# Fitting a nanobody around an arginine of TonB

An arginine sits in a loop of TonB, a protein from Pseudomonadota, beside a patch of valines and alanines edged with charged residues. The binder facing it is a 122-residue nanobody. Every structure and binding outcome here comes from a computational prediction, and none is measured.

Target sequence: MQHAFHRALNVAAIAAAMALSQPVFAGNPIKRVDPVYPAEAARAGTTGYVEVEYSVGPDGKVTDVSVVDAKPGRVFVAAAVKAVKQWEFAPGESHGKVKLEFKL

Starting nanobody: QVQLQESGGGLVQAGGSLRLSCAVSGSIFRLDFMDWYRQAPGKQRELVASLLLETIAIYADSVKGRFTITRDNAKNTVYLQMNSLKPEDTAVYYCHAEREIDEDSDDTEDYWGQGTQVTVSS

Structure prediction before any mutation:
């Protein structure tokens, strides 16, 4: 065990704890759900994006989602968040960031 | 029936602060969005801040870093803390709520308050 691991454990605890004290970035989801394009936006020809950050729990499921940016306004936010909350990843705690494009 | 009542508006000098309150009453099952909109004279109503599922905040670029939307579930009240106010923030501010969009449907129901005037003087 390297000295860096011991220092991380002394602040927050032990060796597997390097993963506990530092972020692990998620790879691609193993289950991806596409956002449902909001019907009103589709009718109006509105396009945009939502950029989200999320946490992945030990079971590979998304636990927390936050919005980094979204355009226009909140038009696509509910669709994006609803989709990302259904994503699944390989087991192990991690974090990720994704920009979801809404194009017709 | 959901009812929204805004309060906390008023006159404030540039650089000052105000906190708007939106009390939610009536029969409430689940509200997906709680929002603050504003409308200045001669302009279209615009979204200022939004709170999705009680935790996920979204802000207009013009207010990021100055305004904070929060919710007190015990009081069924949503707040808009407005700091570093500028004359261009002068508007009627409206509380808005939107009920859950079904996974199989885009149907929504929305509710509006009557508005509260915010005036920021130079």
């Amino acid at each position: 065990m390297q000295h860096a691991f011991h220092r991380a454990l002394n602040v927050a605890a032990i060796a597997a704890a390097m993963a506990l004290s530092q972020p692990v970035f998620a790879g691609n989801p193993i289950k991806r759900v596409d956002p449902v394009y909001p019907a009103e936006a589709a009718r109006a020809g509105t396009t945009g994006y939502v950029e989200v950050e999320y946490s992945v729990g030990p079971d590979g499921k998304v636990t927390d989602v936050s919005v980094v940016d979204a355009k226009p306004g909140r038009v696509f936010v509910a669709a994006a968040v609803k989709a990302v909350k259904q994503w699944e990843f390989a087991p192990g705690e991690s974090h990720g960031k994704v920009k979801l494009e809404f194009k017709l | 029936q959901v009812q929204l009542q805004e309060s906390g508006g008023g006159l404030v000098q540039a650089g000052g602060s105000l906190r708007l309150s939106c009390a939610v009453s009536g029969s409430i099952f689940r509200l997906d969005f709680m929002d603050w909109y504003r409308q200045a004279p001669g302009k279209q109503r615009e979204l200022v801040a939004s709170l999705l599922l009680e935790t996920i905040a979204i802000y207009a670029d013009s207010v990021k870093g100055r305004f904070t939307i929060t919710r007190d579930n015990a009081k069924n009240t949503v707040y808009l803390q407005m700091n570093s106010l500028k004359p261009e923030d002068t508007a009627v501010y409206y509380c808005h709520a939107e009920r859950e969009i079904d996974e199989d449907s885009d149907d929504t129901e929305d509710y509006w308050g009557q508005g509260t005037q915010v005036t920021v003087s130079s």

Nanobody numbering is sequential along the chain. At the start, the target's arginine, R74, meets the binder's F33, D35, L47, S50 and E98, while the binder's L52, I56 and I58 cover the neighbouring hydrophobic patch. Each round is compared with the parent sequence, the best design so far. Mutations are always in the binder.

## Round 1: S50Q

Should I expect S50Q to leave binding to the target intact, or change it?

Result: Expect a large change for the worse. S50, in CDR2, hydrogen-bonds to the target's R74. Glutamine can also form hydrogen bonds, yet the variant has no reliable pose. Its longer polar side chain may fit poorly among the residues surrounding the arginine.

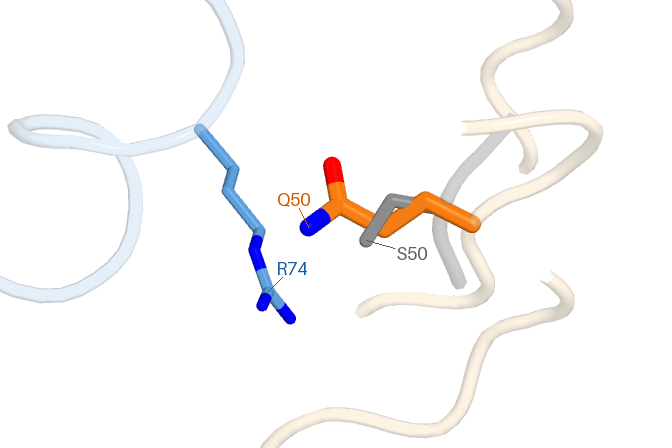
S50Q beside the target's R74, with the old side chain in gray, the new one in orange and target residues in blue. Each close-up shows one of several predicted models, with close polar atoms joined by dashes; the text goes by what most predictions agree on, which may be fewer bonds.

## Round 2: F33L/I56L

If we introduce F33L/I56L, should we expect the binder to improve?

Result: No, expect a steep decline. F33, in CDR1, rests against the target's R74 and A78, and I56, in CDR2, against its V67 and V81. Both positions stay hydrophobic, but no dependable complex emerges. Shape probably matters, though the two mutations cannot be judged separately.

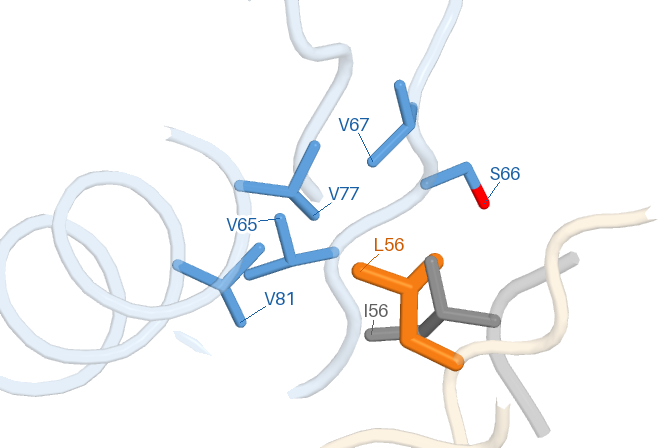
I56L with the target's V65, V67, V77 and V81.

## Round 3: L52R

Is binding to the target preserved, improved, or reduced following L52R?

Result: Greatly reduced, by prediction. L52, in CDR2, lies on V77, A78 and V81 of the target's helix. With arginine there, the binder's placement becomes uncertain. A positive charge is likely unwelcome on this nonpolar surface, especially with the target's R74 nearby.

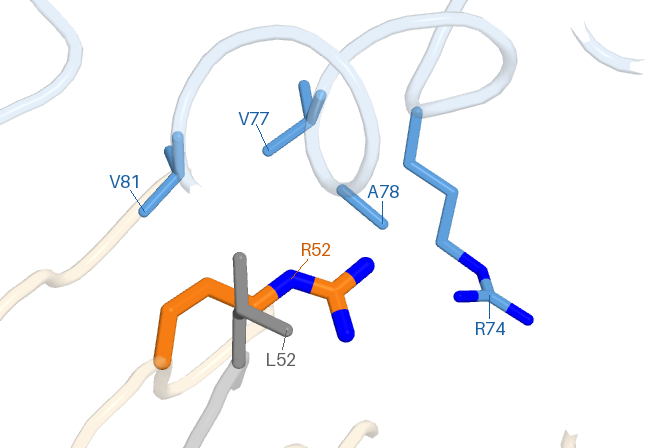
L52R with the target's R74, V77, A78 and V81.

## Round 4: D35Q/L52I/I101E

Is the D35Q/L52I/I101E variant a gain or a loss for binding?

Result: Seemingly a heavy loss, as modelled, with no trustworthy pose. D35Q removes the charge behind a CDR1 salt bridge to the target's R74, and L52I moves a side-chain branch next to the helix. I101, in CDR3, has no lasting target contact to lose. The first two are the likelier culprits, but neither is isolated.

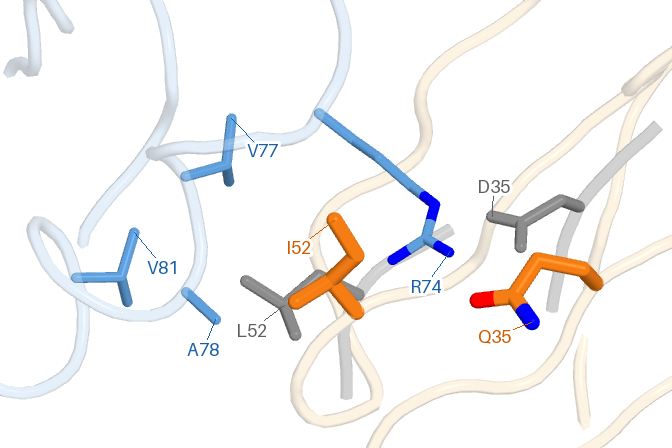
L52I and D35Q with the target's R74, V77, A78 and V81.

## Round 5: I58Q

Should I expect I58Q to leave binding intact, or change it?

Result: Expect a change for the worse. I58, in CDR2, sits against the target's V67 and V77, and the variant cannot be placed with confidence. Valine side chains offer no hydrogen-bond partners, so an amide is probably a poor substitute for hydrocarbon here.

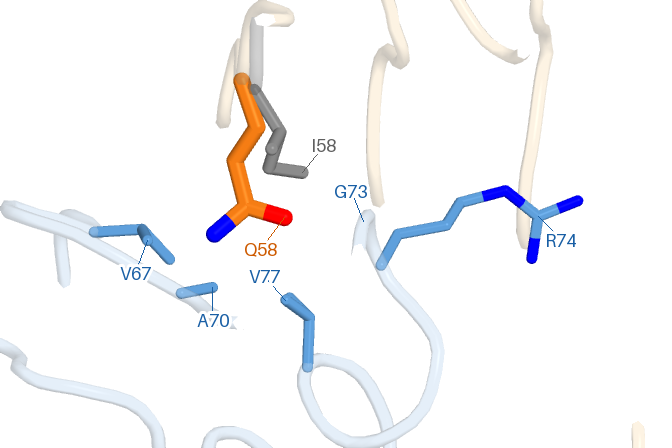
I58Q laid onto the parent's pose, with the target's V67, A70 and V77.

## Round 6: I56L/I58Y/I101E

If we introduce I56L/I58Y/I101E, should we expect improvement?

Result: No, expect a sharp decline. The two isoleucines that share the target's V67 change together, along with the noncontacting I101, and no convincing pose remains. Tyrosine may crowd position 58, but I56L and I101E each appear in an earlier losing variant, so the cause stays open. The starting design is still the parent sequence.

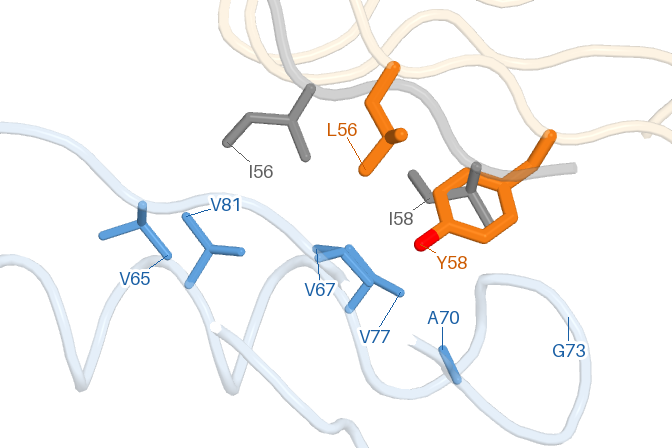
I58Y and I56L with the target's V67, V77 and V81.

## Round 7: F33M

Is binding preserved, improved, or reduced following F33M?

Result: Predicted binding is much reduced, and the pose is unreliable. This time F33 changes alone. An aromatic ring offers a flat face for the target's R74 and A78, which flexible methionine presumably cannot reproduce. The same loss of a ring could account for round 2.

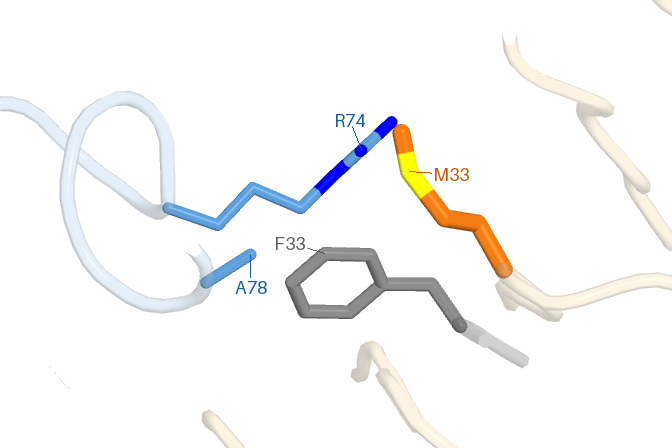
F33M with the target's R74 and A78.

## Round 8: D104L/S105T/T108K

Would you call D104L/S105T/T108K a gain or a loss?

Result: A large predicted gain. None of these CDR3 positions holds a steady target contact beforehand. Afterwards, L104 and T105 only graze the target's A39, and K108 still has no consistent partner.

The new contacts arise nearby. The binder's E103 forms a salt bridge with the target's K82, and its D106 lies against the target's E40 and hydrogen-bonds to that residue's backbone. Meanwhile, S50 loses its hydrogen bond to R74. The mutations may help the acidic loop settle against the target, though none can be credited alone. All three enter the parent sequence.

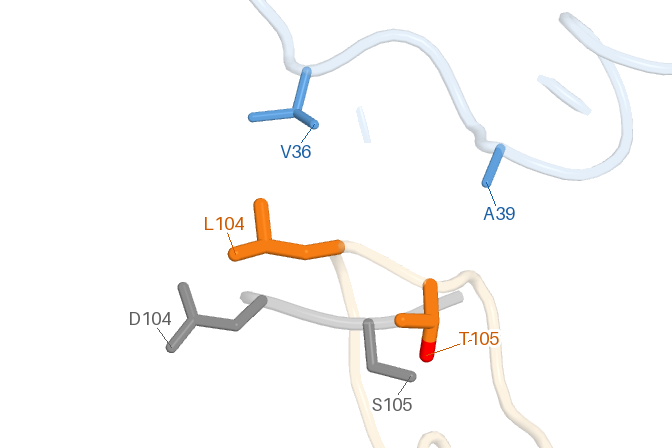
S105T and D104L near the target's V36 and A39, with the parent laid onto the variant's pose.

## Round 9: I58V/D106G

Should I expect I58V/D106G to leave binding intact, or change it?

Result: Expect a change for the better. V58 keeps isoleucine's contacts with the target's V67 and V77. G106 only brushes the target's A39 and E40, giving up the backbone hydrogen bond but also removing a negative charge close to E40.

The binder's K108 now forms a salt bridge with E40, and S50 regains its hydrogen bond, while E103 no longer packs against the target's K82. Replacing repulsion with attraction at E40 plausibly helps, although I58V may contribute too. Both mutations carry forward.

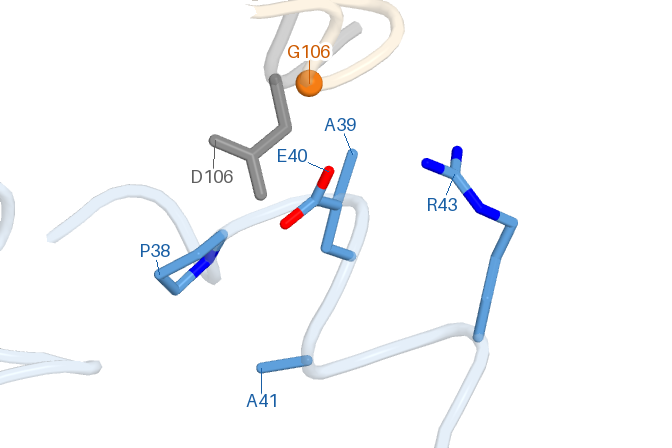
D106G with the target's A39, E40 and R43.

## Round 10: L52Y

If we introduce L52Y, should we expect the binder to improve?

Result: Yes, a large improvement is expected. Tyrosine touches the same target residues as leucine, V77, A78 and V81, and its broad, uncharged ring probably covers them more fully. Elsewhere, the binder's E103 gains contact with the target's V36. S50 again loses its hydrogen bond to R74, so that bond appears dispensable. Y52 joins the parent sequence.

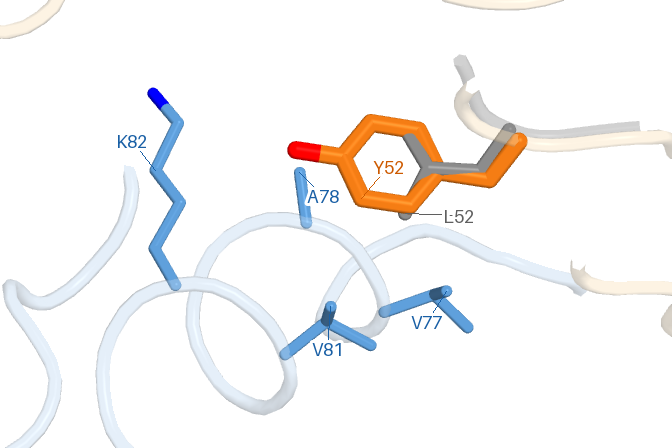
L52Y with the target's V77, A78, V81 and K82.

## Round 11: E103I

Is binding preserved, improved, or reduced following E103I?

Result: Preserved, according to the prediction. Isoleucine keeps the CDR3 contact with the target's V36 but gives up the salt bridge to its K82. That bridge may be worth little, perhaps because the binder's E100 also pairs with K82 in the parent. With no clear gain, E103 stays.

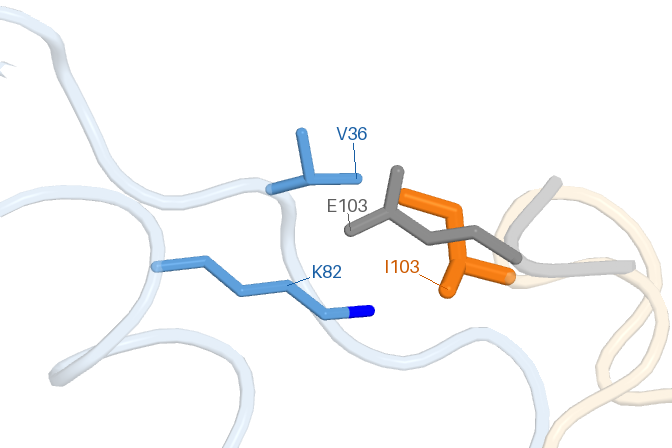
E103I with the target's V36 and K82.

## Round 12: Y52E/A57L/E98L

Is Y52E/A57L/E98L a gain or a loss for binding?

Result: A severe predicted loss, leaving no credible pose. Y52E puts a charge where the ring covers the target's helix, and E98L removes a CDR3 salt bridge to its R74. A57L enlarges a CDR2 residue that only skims the target's V67. The harm cannot be apportioned, though it agrees with round 3 in suggesting that charge is unsuitable at position 52.

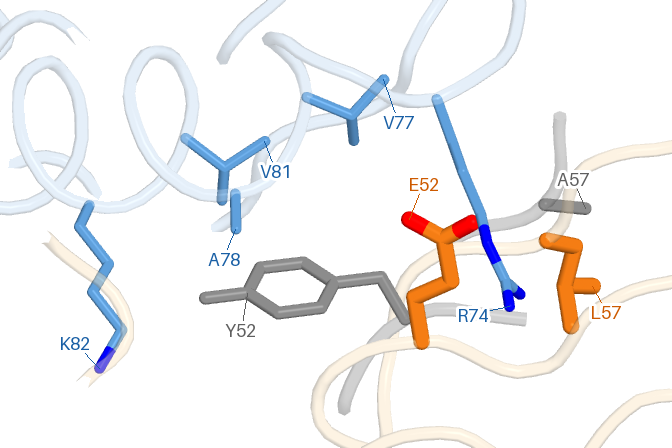
Y52E and A57L with the target's R74, V77, A78 and V81.

## Round 13: F33K/D35Y/Y52V

Should I expect F33K/D35Y/Y52V to leave binding intact, or change it?

Result: Expect it to become far worse. F33K replaces the ring beside the target's R74 with a like charge, D35Y removes an acidic partner of that arginine, and Y52V shrinks the side chain over the helix. The binder finds no definite placement, and any of the three could be responsible.

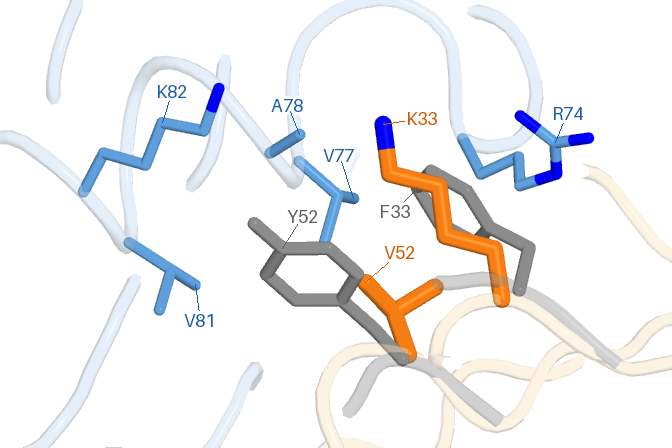
Y52V and F33K laid onto the parent's pose, with the target's R74, V77, A78 and V81.

## Round 14: I56W/E98F

If we introduce I56W/E98F, should we expect improvement?

Result: No, expect a major decline, again without a reliable pose. Tryptophan may be too bulky where I56 meets the target's V67 and V81, while phenylalanine cannot replace E98's salt bridge with R74. Neither position is tested alone, so both explanations are tentative.

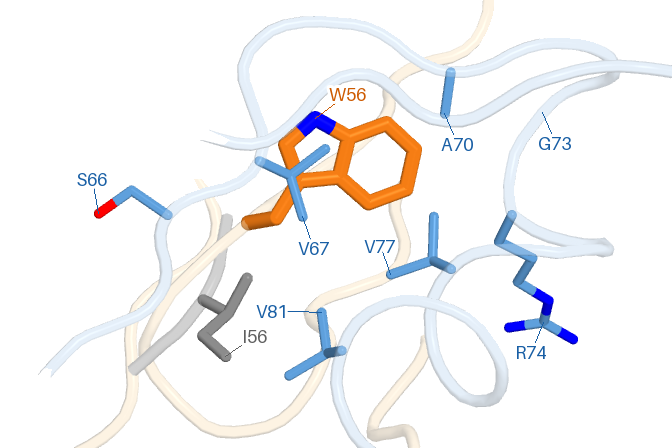
I56W with the target's V67, V77 and V81.

## Round 15: D35Y

Is binding preserved, improved, or reduced following D35Y alone?

Result: Strongly reduced, in the prediction. Y35 still lies against the target's R74, with a hydrogen bond replacing the salt bridge, but the pose shifts. The binder's Y37 gains a hydrogen bond to R74, and its L53 meets the target's V81 and K82. In exchange, F33 and S50 lose their packing against R74, and L47 leaves the target's G73. The new contacts apparently cannot make up for the lost charge and the disturbed fit.

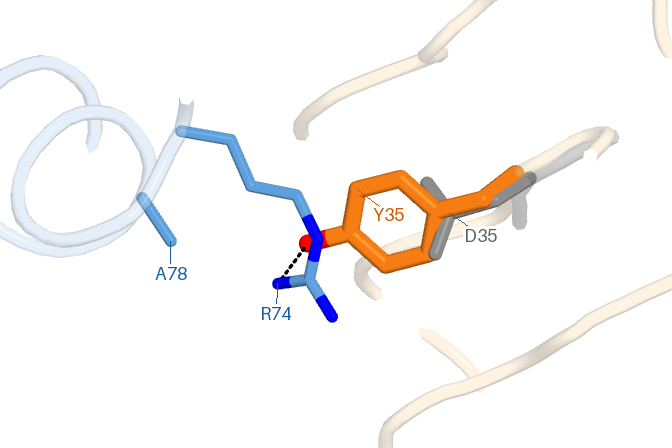
D35Y with the target's R74 and A78, the parent laid onto the variant's pose.

## Round 16: S50Y/L53I

Would you judge S50Y/L53I a gain or a loss?

Result: A loss, as modelled. Y50 keeps serine's contact with the target's R74 and reaches its V77, while CDR2 position 53 only grazes the target's K85 before and after. However, the binder's V58 loses V77, and the framework residue D61 loses both its salt bridge to the target's K71 and its unfavorable proximity to D69. The tyrosine may displace its neighbours, though an effect of L53I cannot be excluded.

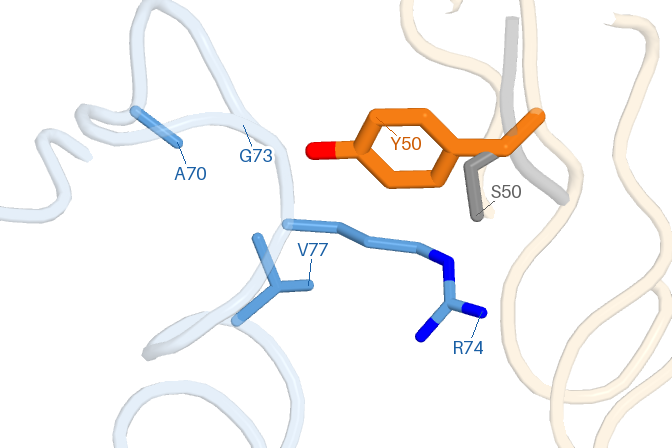
S50Y with the target's A70, G73, R74 and V77.

## Round 17: S50D

Should I expect S50D to leave binding intact, or change it?

Result: Expect a large change for the worse. Aspartate keeps the contact with the target's R74 and adds a salt bridge, so the contacts alone do not explain the decline. Since the binder's D35 and E98 already pair with R74, a third acid may cost more in repulsion and lost hydration than it returns.

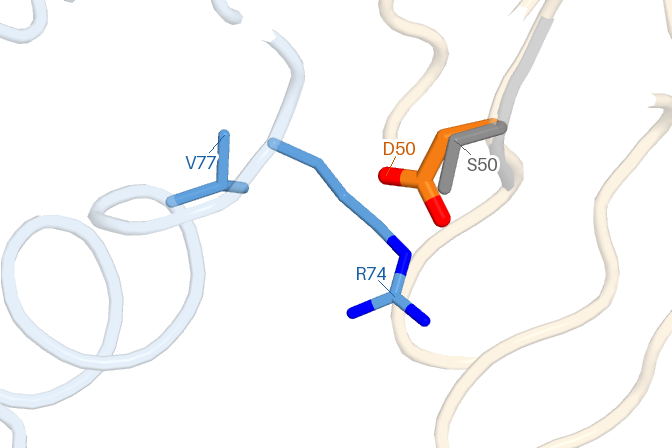
S50D with the target's R74 and V77.

## The resulting design

The best design comes from round 10 and carries L52Y/I58V/D104L/S105T/D106G/T108K. Its interface is modelled with confidence, and its predicted binding is far better than that of the starting nanobody.

Final nanobody: QVQLQESGGGLVQAGGSLRLSCAVSGSIFRLDFMDWYRQAPGKQRELVASLYLETIAVYADSVKGRFTITRDNAKNTVYLQMNSLKPEDTAVYYCHAEREIDELTGDKEDYWGQGTQVTVSS

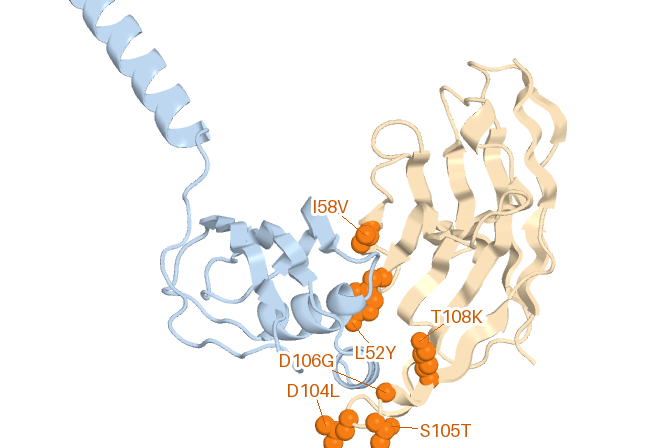
The whole final complex, with the target in pale blue, the binder in pale orange and side chains that differ from the start as orange spheres.

## What does TonB want from a binder?

Around the target's R74, the predictions favor an aromatic ring at binder position 33, aspartate at 35 and a small, neutral serine at 50. They also support keeping E98, although it never changes alone.

On the patch formed by the target's V67, V77, A78 and V81, they favor hydrophobic side chains of suitable shape. Tyrosine at binder position 52 is the clearest single gain. Isoleucine or valine suits 58, and isoleucine remains the safest choice at 56.

At the edges, the favored design pairs the binder's D61 and K64 with the target's K71 and D69, contacts that no mutation tests directly. Its CDR3 places K108 by the target's E40, has no acid at 106, and hydrogen-bonds to the target's R43 through the backbone of T105. Position 103 accepts either glutamate or isoleucine.

The predictions argue against charge at 52, a polar amide at 58, loss of the ring at 33, tyrosine at 35 and a third acid beside R74. They favor preserving the fit around that arginine over simply adding contacts to it.